# Reading a nanobody interface with a DUF4258 protein

The starting design is a 115-residue nanobody modelled against a DUF4258 domain-containing protein from Cyanophyceae.

Starting design: QLQLVESGGGLVQAGGSMRLSCAASRNIDGYIVGWHRQAPGKQRELVAKILATFTYYADSVKGRFTISRDNTKNTVYLQMNSLKVEDTAVYYCAAKDIKDDESYWGQGTQVTVSS

Target: MQEVSYNPVHCIRQTEEPEILVNFILSHHAEEKIIQRQISLKILQDILNNPEQILEEDGLKVYQGTFVAINNKTYLLRIYINDLVEPQKIVTLYVTSKLRKYRQLSNES

Folding the sequences together gives this model.
């Protein structure tokens, strides 16, 4: 588990090495995405621990789950993970409002 | 539309090195970018691909080829070392948007390895 200070309103990064979540490490690229998109580390941790779906794309696992943002809208967080290394590495991630698109991929009812 | 332009191909002696470049017309963040090759009479095959820090290599090139990217130049590179005659092929750059699953291909660059 990381020793970096965690604040749900602010994400603070204070190390030169990739951030480590439980059972996962953040790549530098994923850290940049978290900052650029203002993604809460709590939301990231929640979805990694209890993903709504885990898909496989191009040799990577995709953990995904929905969350409600402060504007009261629902978004989908998609997290690309290399599970061929240990600890597993978060390669990149993105947020989208296109929930229906990914229901087709997930076979969700 | 994403456009991809390969460069850096040519003639090289076996055992030599060569670096291919794939220049993208815009930011390639969020794309899986790969190099494929097609030798005469053979089917096109994946050589290497990269997404952020994730890299993959075909067994035939592992340890000899290195894929990398420079985000400031929207460019992906293939460093090819210890080249063999069987590496002779047209090398194509391809990119796939992880959000849209749309694929784009370059025109290819010839690599010829002489013995």
């Amino acid at each position: 588990m990381q020793e970096v200070s965690y604040n749900p309103v602010h994400c603070i990064r204070q190390t030169e090495e990739p951030e480590i979540l439980v059972n996962f490490i953040l790549s530098h690229h994923a850290e940049e995405k978290i900052i650029q998109r203002q993604i809460s580390l709590k939301i990231l941790q929640d979805i990694l621990n209890n993903p709504e779906q885990i898909l496989e794309e191009d040799g990577l696992k995709v953990y995904q789950g929905t969350f409600v943002a402060i504007n009261n809208k629902t978004y989908l967080l998609r997290i690309y993970i290399n599970d061929l290394v240990e600890p597993q590495k978060i390669v990149t991630l993105y947020v989208t409002s296109k929930l229906r698109k990914y229901r087709q991929l997930s076979n969700e009812s | 539309q994403l456009q991809l332009v390969e460069s850096g191909g040519g003639l090289v002696q076996a055992g030599g090195s060569m670096r291919l470049s794939c220049a993208a017309s815009r930011n390639i963040d969020g794309y899986i970018v790969g190099w494929h090759r097609q030798a005469p009479g053979k089917q096109r095959e994946l050589v290497a691909k990269i997404l952020a820090t994730f890299t993959y290599y075909a067994d035939s090139v592992k340890g000899r080829f290195t894929i990398s990217r420079d985000n400031t130049k929207n460019t992906v590179y293939l460093q090819m070392n210890s080249l063999k005659v069987e590496d002779t092929a047209v090398y194509y750059c391809a990119a796939k948007d992880i959000k849209d699953d749309e694929s784009y291909w370059g025109q290819g660059t010839q690599v010829t390895v002489s013995s």

Every structure and every shift in binding here comes from computation, not experiment. Numbering is sequential along each chain and follows no antibody scheme.

In the binder's CDR1, D29 hydrogen-bonds to target H29 and pairs with target K33, while I32 rests against target D58. Binder K49 and K96 both form salt bridges with that aspartate. In CDR2, L51 lies on target V91 and T92, A52 on target H29, and F54 on target L60, N82 and V91. In CDR3, I98 meets target Y80 and Y94. Binder K99 lies along target Y94 near R37, its backbone hydrogen-bonding to target K101 and Y102.

## 1. L51F and I98Q

How do a larger residue in CDR2 and a polar one in CDR3 fare?

Result: The variant scores far below the starting design, which remains the incumbent. No reliable pose emerges. Phenylalanine may crowd target V91 and T92, or glutamine may suit the rings of target Y80 and Y94 poorly.

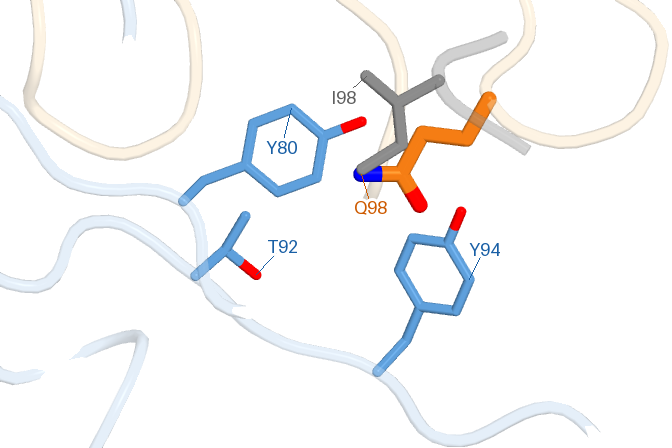
I98Q is overlaid on the earlier pose, with the old side chain gray, the new one orange and target Y80, T92 and Y94 blue. Throughout, dashed lines are the polar contacts of just the one model drawn; a bond that most other predictions lack is treated as absent in the text.

## 2. G30Q and I32F

What happens when two CDR1 residues grow?

Result: Predicted binding is stronger, and both replacements carry forward. Glycine had no steady contact, whereas Q30 lies against target K33 and hydrogen-bonds to target T92 and the L93 backbone. F32 keeps target D58 and also reaches L60. Binder D29 trades a hydrogen bond to target H29 for packing. Either replacement could supply the gain.

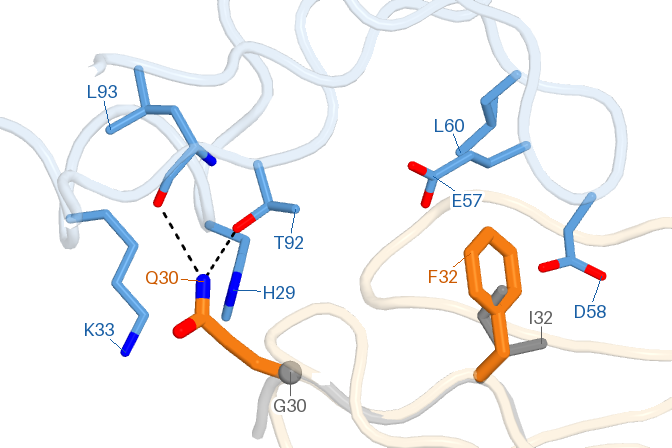
G30Q and I32F appear with target K33, D58, L60, T92 and L93.

## 3. T53H and K99Y

How do rings at binder positions 53 and 99 compare?

Result: This variant ranks far worse than the incumbent and cannot be placed with confidence. T53 only grazed target S27 and K89, while K99 lay along target Y94. Either ring might be hard to accommodate, but the cause is unresolved.

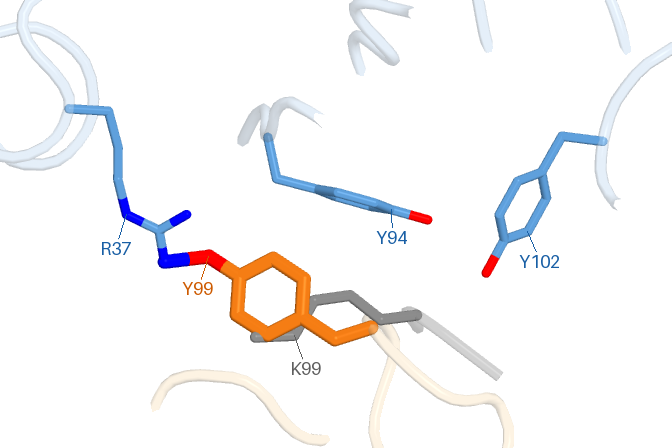
K99Y is shown with target R37, Y94 and Y102.

## 4. F32Y and L51S

What do hydroxyl groups do at two of the binder's packing positions?

Result: Predicted binding is much weaker, with no dependable pose. Serine may be too small and polar to cover target V91 and T92 as leucine did, and tyrosine's hydroxyl may fit badly beside target D58 and L60.

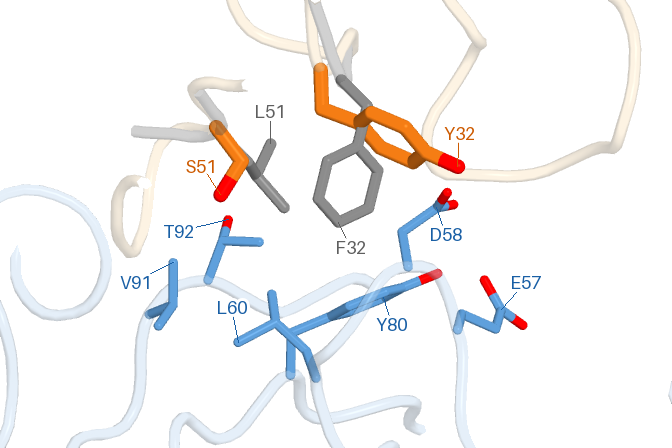
F32Y and L51S are overlaid on the earlier pose beside target D58, L60, V91 and T92.

## 5. F32L and K99M

What follows from leucine in CDR1 and an uncharged chain in CDR3?

Result: The variant scores about level with the incumbent, which stays. L32 touches target D58 but not L60. M99 keeps target Y94 without the backbone bonds to K101 and Y102. Removing a positive charge near target R37 may offset the lost contacts.

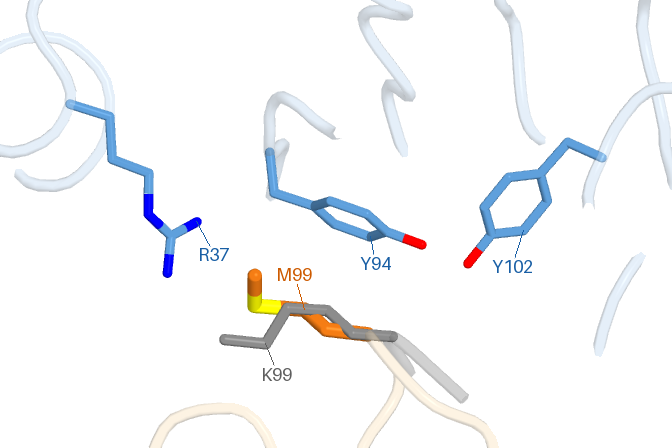
K99M appears with target R37, Y94 and Y102.

## 6. T53D and F54H

How does CDR2 fare with an acid and a histidine side by side?

Result: It yields a far better predicted binder, the new incumbent. D53 forms a salt bridge with target K89, which threonine only brushed. H54 keeps phenylalanine's contacts with target L60, N82 and V91, and binder F32 and L51 now reach target Y80. The charge pair is a plausible cause, though it is not tested alone.

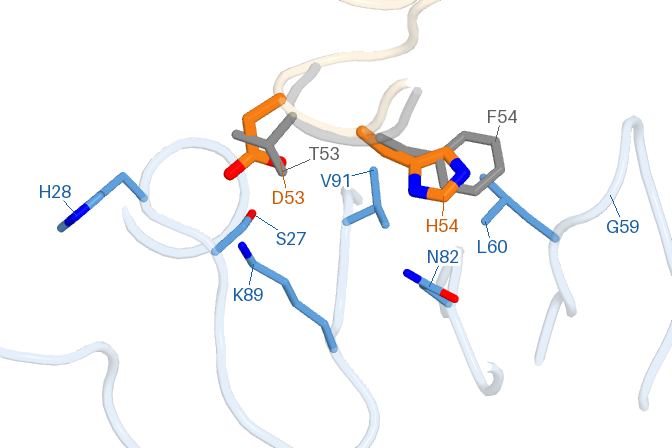
T53D and F54H are shown with target S27, L60, N82, K89 and V91.

## 7. H54R and K99R

What is the effect of an arginine in both CDR2 and CDR3?

Result: The pair ranks far worse. Both arginines retain their predecessors' contacts, but R54 brings charge to nonpolar target L60 and V91, and R99 sits near target R37, where repulsion is likely. Binder K49 also loses its packing and hydrogen bond with target D58.

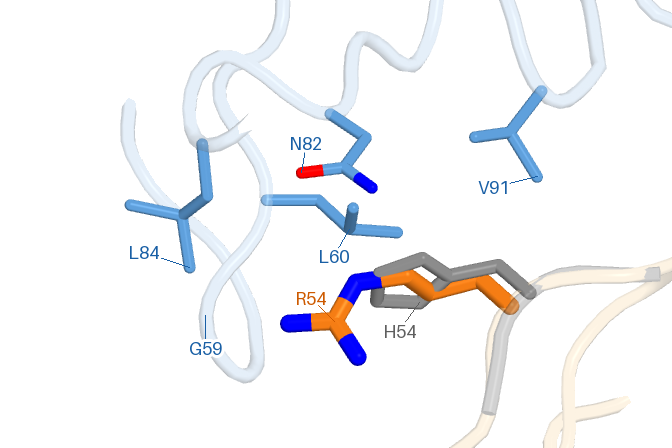
H54R appears with target L60, N82 and V91.

## 8. D29E and D101T

Does it matter if one binder acid lengthens and another is removed?

Result: Predicted binding is far weaker. E29 still contacts target H29, but loses the salt bridge to target K33 and approaches the like-charged E32. The extra length seems to misplace the charge. T101 also gives up aspartate's faint contact with target K101.

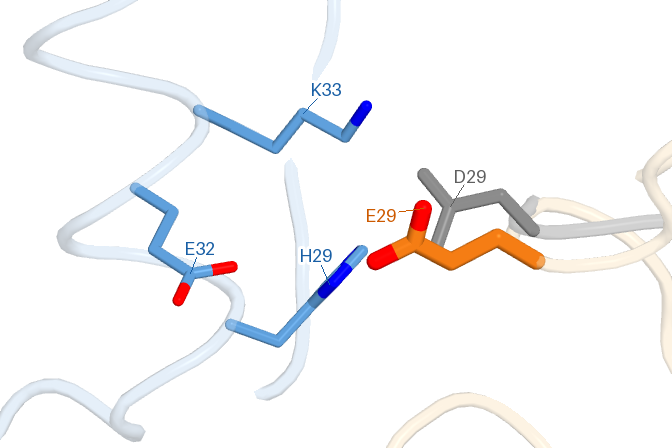
D29E is shown with target H29, E32 and K33.

## 9. Q30L and D53L

How do leucines compare with two polar binder residues?

Result: They score far below the incumbent. L30 touches target T92, but its side chain cannot make glutamine's hydrogen bonds to target T92 and L93. L53 loses the salt bridge to target K89 and finds no steady partner. Both sites appear to reward polar chemistry, though the two effects cannot be separated.

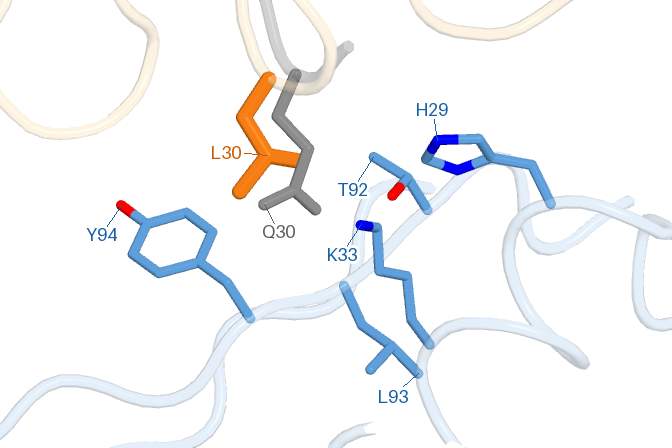
Q30L appears with target K33, T92 and L93.

## 10. D29R and L51I

What comes of reversing a CDR1 charge and moving a CDR2 side-chain branch?

Result: This is a much poorer predicted binder, and its pose is uncertain. Arginine would presumably repel target K33, the partner of binder D29. Isoleucine might also fit target Y80, V91 and T92 less well than leucine.

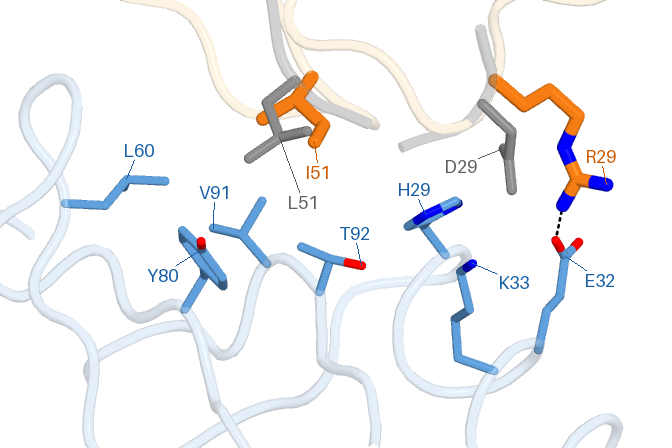
D29R and L51I are shown with target H29, K33, Y80, V91 and T92.

## 11. H54F and K99E

What if phenylalanine returns to CDR2 while a CDR3 charge reverses?

Result: The variant ranks better and becomes the incumbent. E99 stays on target Y94 and forms a salt bridge with R37, giving up the backbone bonds to target K101 and Y102. Binder D101 now pairs with target K101, while binder F32 and L51 leave target Y80. F54 has the same partners as histidine, so the new charge pairs are the likelier explanation.

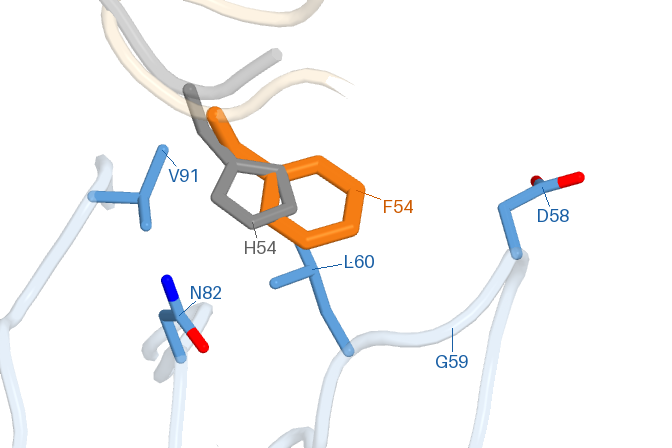
H54F appears with target L60, N82 and V91.

## 12. E99M and D100W

How does CDR3 fare with hydrophobic residues in place of two acids?

Result: Predicted binding weakens sharply. M99 regains backbone bonds to target K101 and Y102, and W100 rests on target K98, which aspartate scarcely reached. These contacts apparently cannot make up for the lost salt bridges to target R37 and K101.

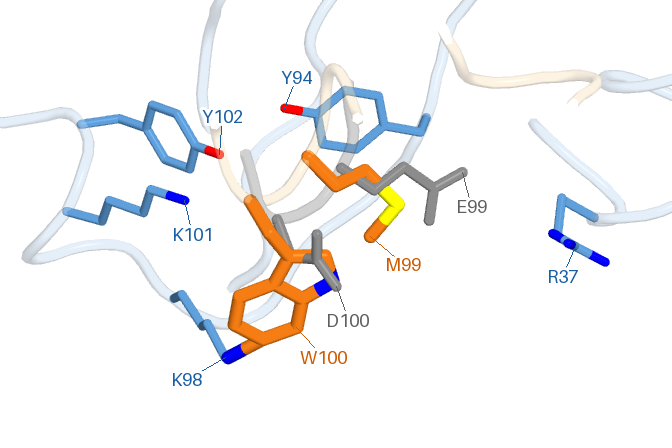
E99M and D100W are shown with target R37, Y94, K98 and K101.

## 13. I98V and E99D

What does trimming one carbon from each of two CDR3 residues do?

Result: The variant scores far below the incumbent. V98 keeps target Y94 but no longer reaches Y80, while D99 preserves the salt bridge to target R37. CDR1 also loses contacts with target H29 and L93. Reach therefore seems to matter even when the chemistry is conserved.

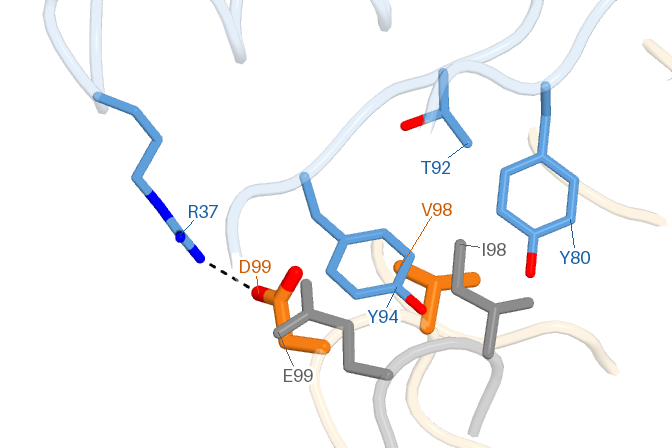
I98V and E99D appear with target R37, Y80 and Y94.

## 14. Y56E and D101R

How do a new acid in CDR2 and a new base in CDR3 compare?

Result: Predicted binding is essentially unchanged, and neither replacement is kept. E56 skims target D58 and G59, where tyrosine had no steady contact. R101 exchanges the salt bridge with target K101 for one with E57, but lies near target R78. Binder E99 gains backbone bonds to target K101 and Y102, so gains and losses may cancel.

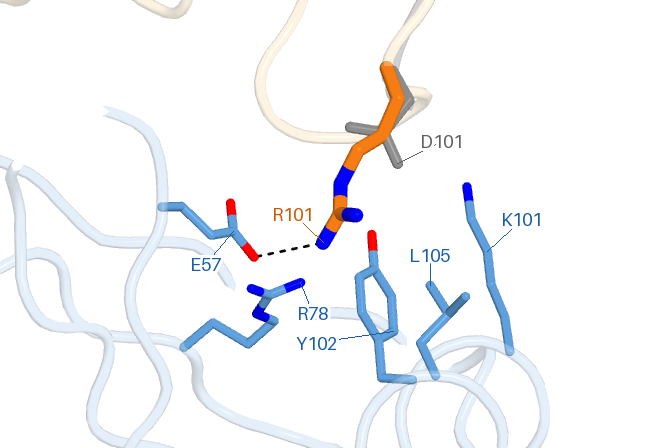
D101R is shown with target E57, R78 and K101.

## 15. Q30H and F32M

What happens when CDR1 gains a ring at one position and loses one at another?

Result: The variant ranks worse. H30 holds none of glutamine's contacts with target H29, K33, T92 and L93, and M32 keeps target D58 but misses L60. Either loss could account for the drop.

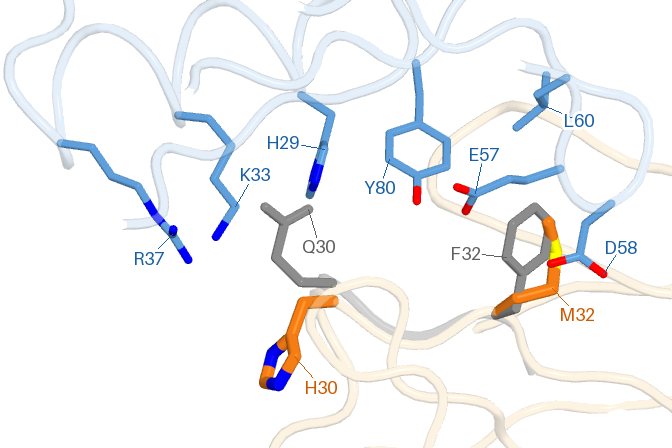
Q30H and F32M appear with target H29, K33, D58 and L60.

## 16. F54Y and E99S

How do hydroxyl-bearing residues fare at binder positions 54 and 99?

Result: They make a far poorer predicted binder. S99 gains backbone bonds to target K101 and Y102 but lacks the salt bridge to R37, and binder D101 loses its own to target K101. Y54 has the same partners as phenylalanine, so the contacts do not reveal any cost of its hydroxyl.

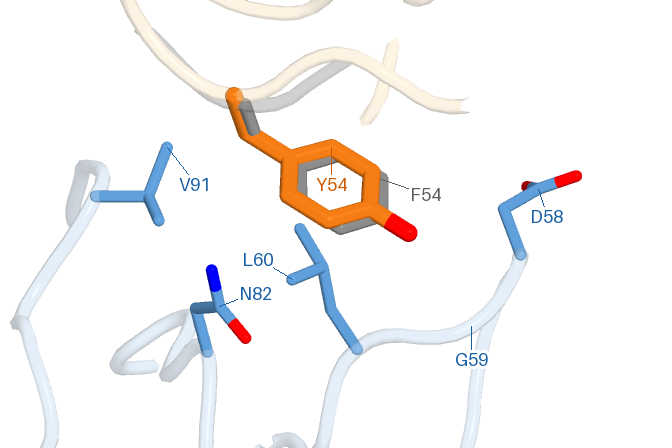
F54Y is shown with target L60, N82 and V91.

## 17. Q30Y and D101G

What follows from tyrosine in CDR1 and glycine in CDR3?

Result: Predicted binding is weaker. Y30 lies against target K33 and Y94 and keeps the bond to the L93 backbone, but loses those to target H29 and T92. G101 has no steady contact, and binder E99 loses its salt bridge with target R37. The new packing probably does not repay these polar losses.

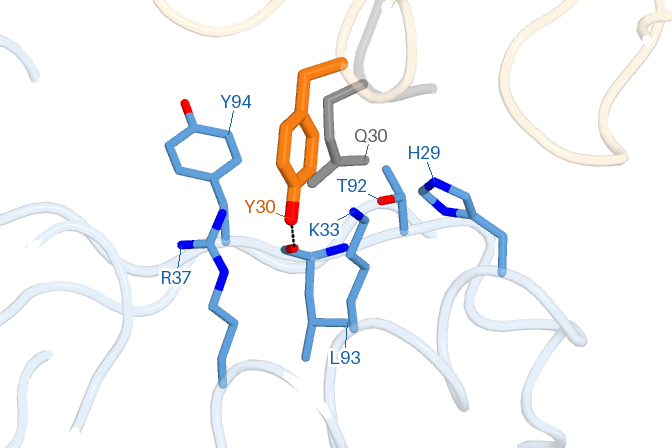
Q30Y appears with target H29, K33, T92, L93 and Y94.

## 18. K49A and I98T

What is the effect of smaller residues at binder positions 49 and 98?

Result: The variant ranks far worse and has no trustworthy pose. Alanine cannot reproduce lysine's salt bridge and hydrogen bond with target D58, and threonine offers less nonpolar surface to target Y80 and Y94. Either could be responsible.

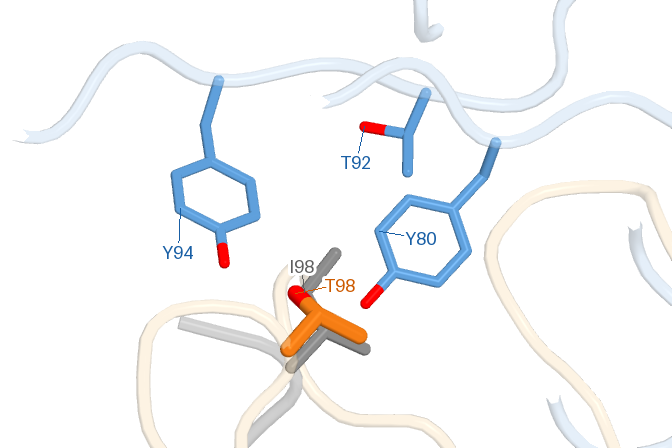
I98T is shown with target Y80, T92 and Y94.

## What this target wants from a binder

The best design overall is variant 11, which ranks far better than the start. It carries G30Q, I32F, T53D and K99E, with position 54 back at phenylalanine.

Final design: QLQLVESGGGLVQAGGSMRLSCAASRNIDQYFVGWHRQAPGKQRELVAKILADFTYYADSVKGRFTISRDNTKNTVYLQMNSLKVEDTAVYYCAAKDIEDDESYWGQGTQVTVSS

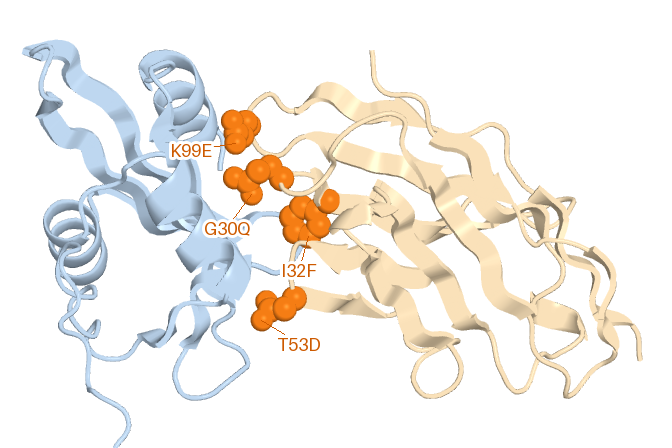
The final complex shows the target in pale blue and the binder in pale orange, with side chains that differ from the start as orange spheres.

Because the replacements come in pairs, preferences at single positions are inferences. The predictions favor complementary charges: binder D29, D53 and E99 facing target K33, K89 and R37, respectively, and binder K49 and K96 around target D58. At binder position 30 they favor glutamine, which hydrogen-bonds to target H29, T92 and the L93 backbone.

The favored packing is largely nonpolar: binder F32 on target D58 and L60, binder L51 on target V91 and T92, and binder I98 across target Y80 and Y94. Phenylalanine or histidine at binder position 54 covers target L60, N82 and V91. Binder positions 56 and 101 tolerate at least one joint change of charge.

The predictions argue against positive charge near target K33 or R37, hydrophobic residues in place of the binder's polar contacts at 30, 53 and 99, and shorter or more polar residues at 51 and 98. Even conservative replacements such as D29E, I98V and E99D occur in much poorer predicted binders, so side-chain length deserves as much attention as chemistry.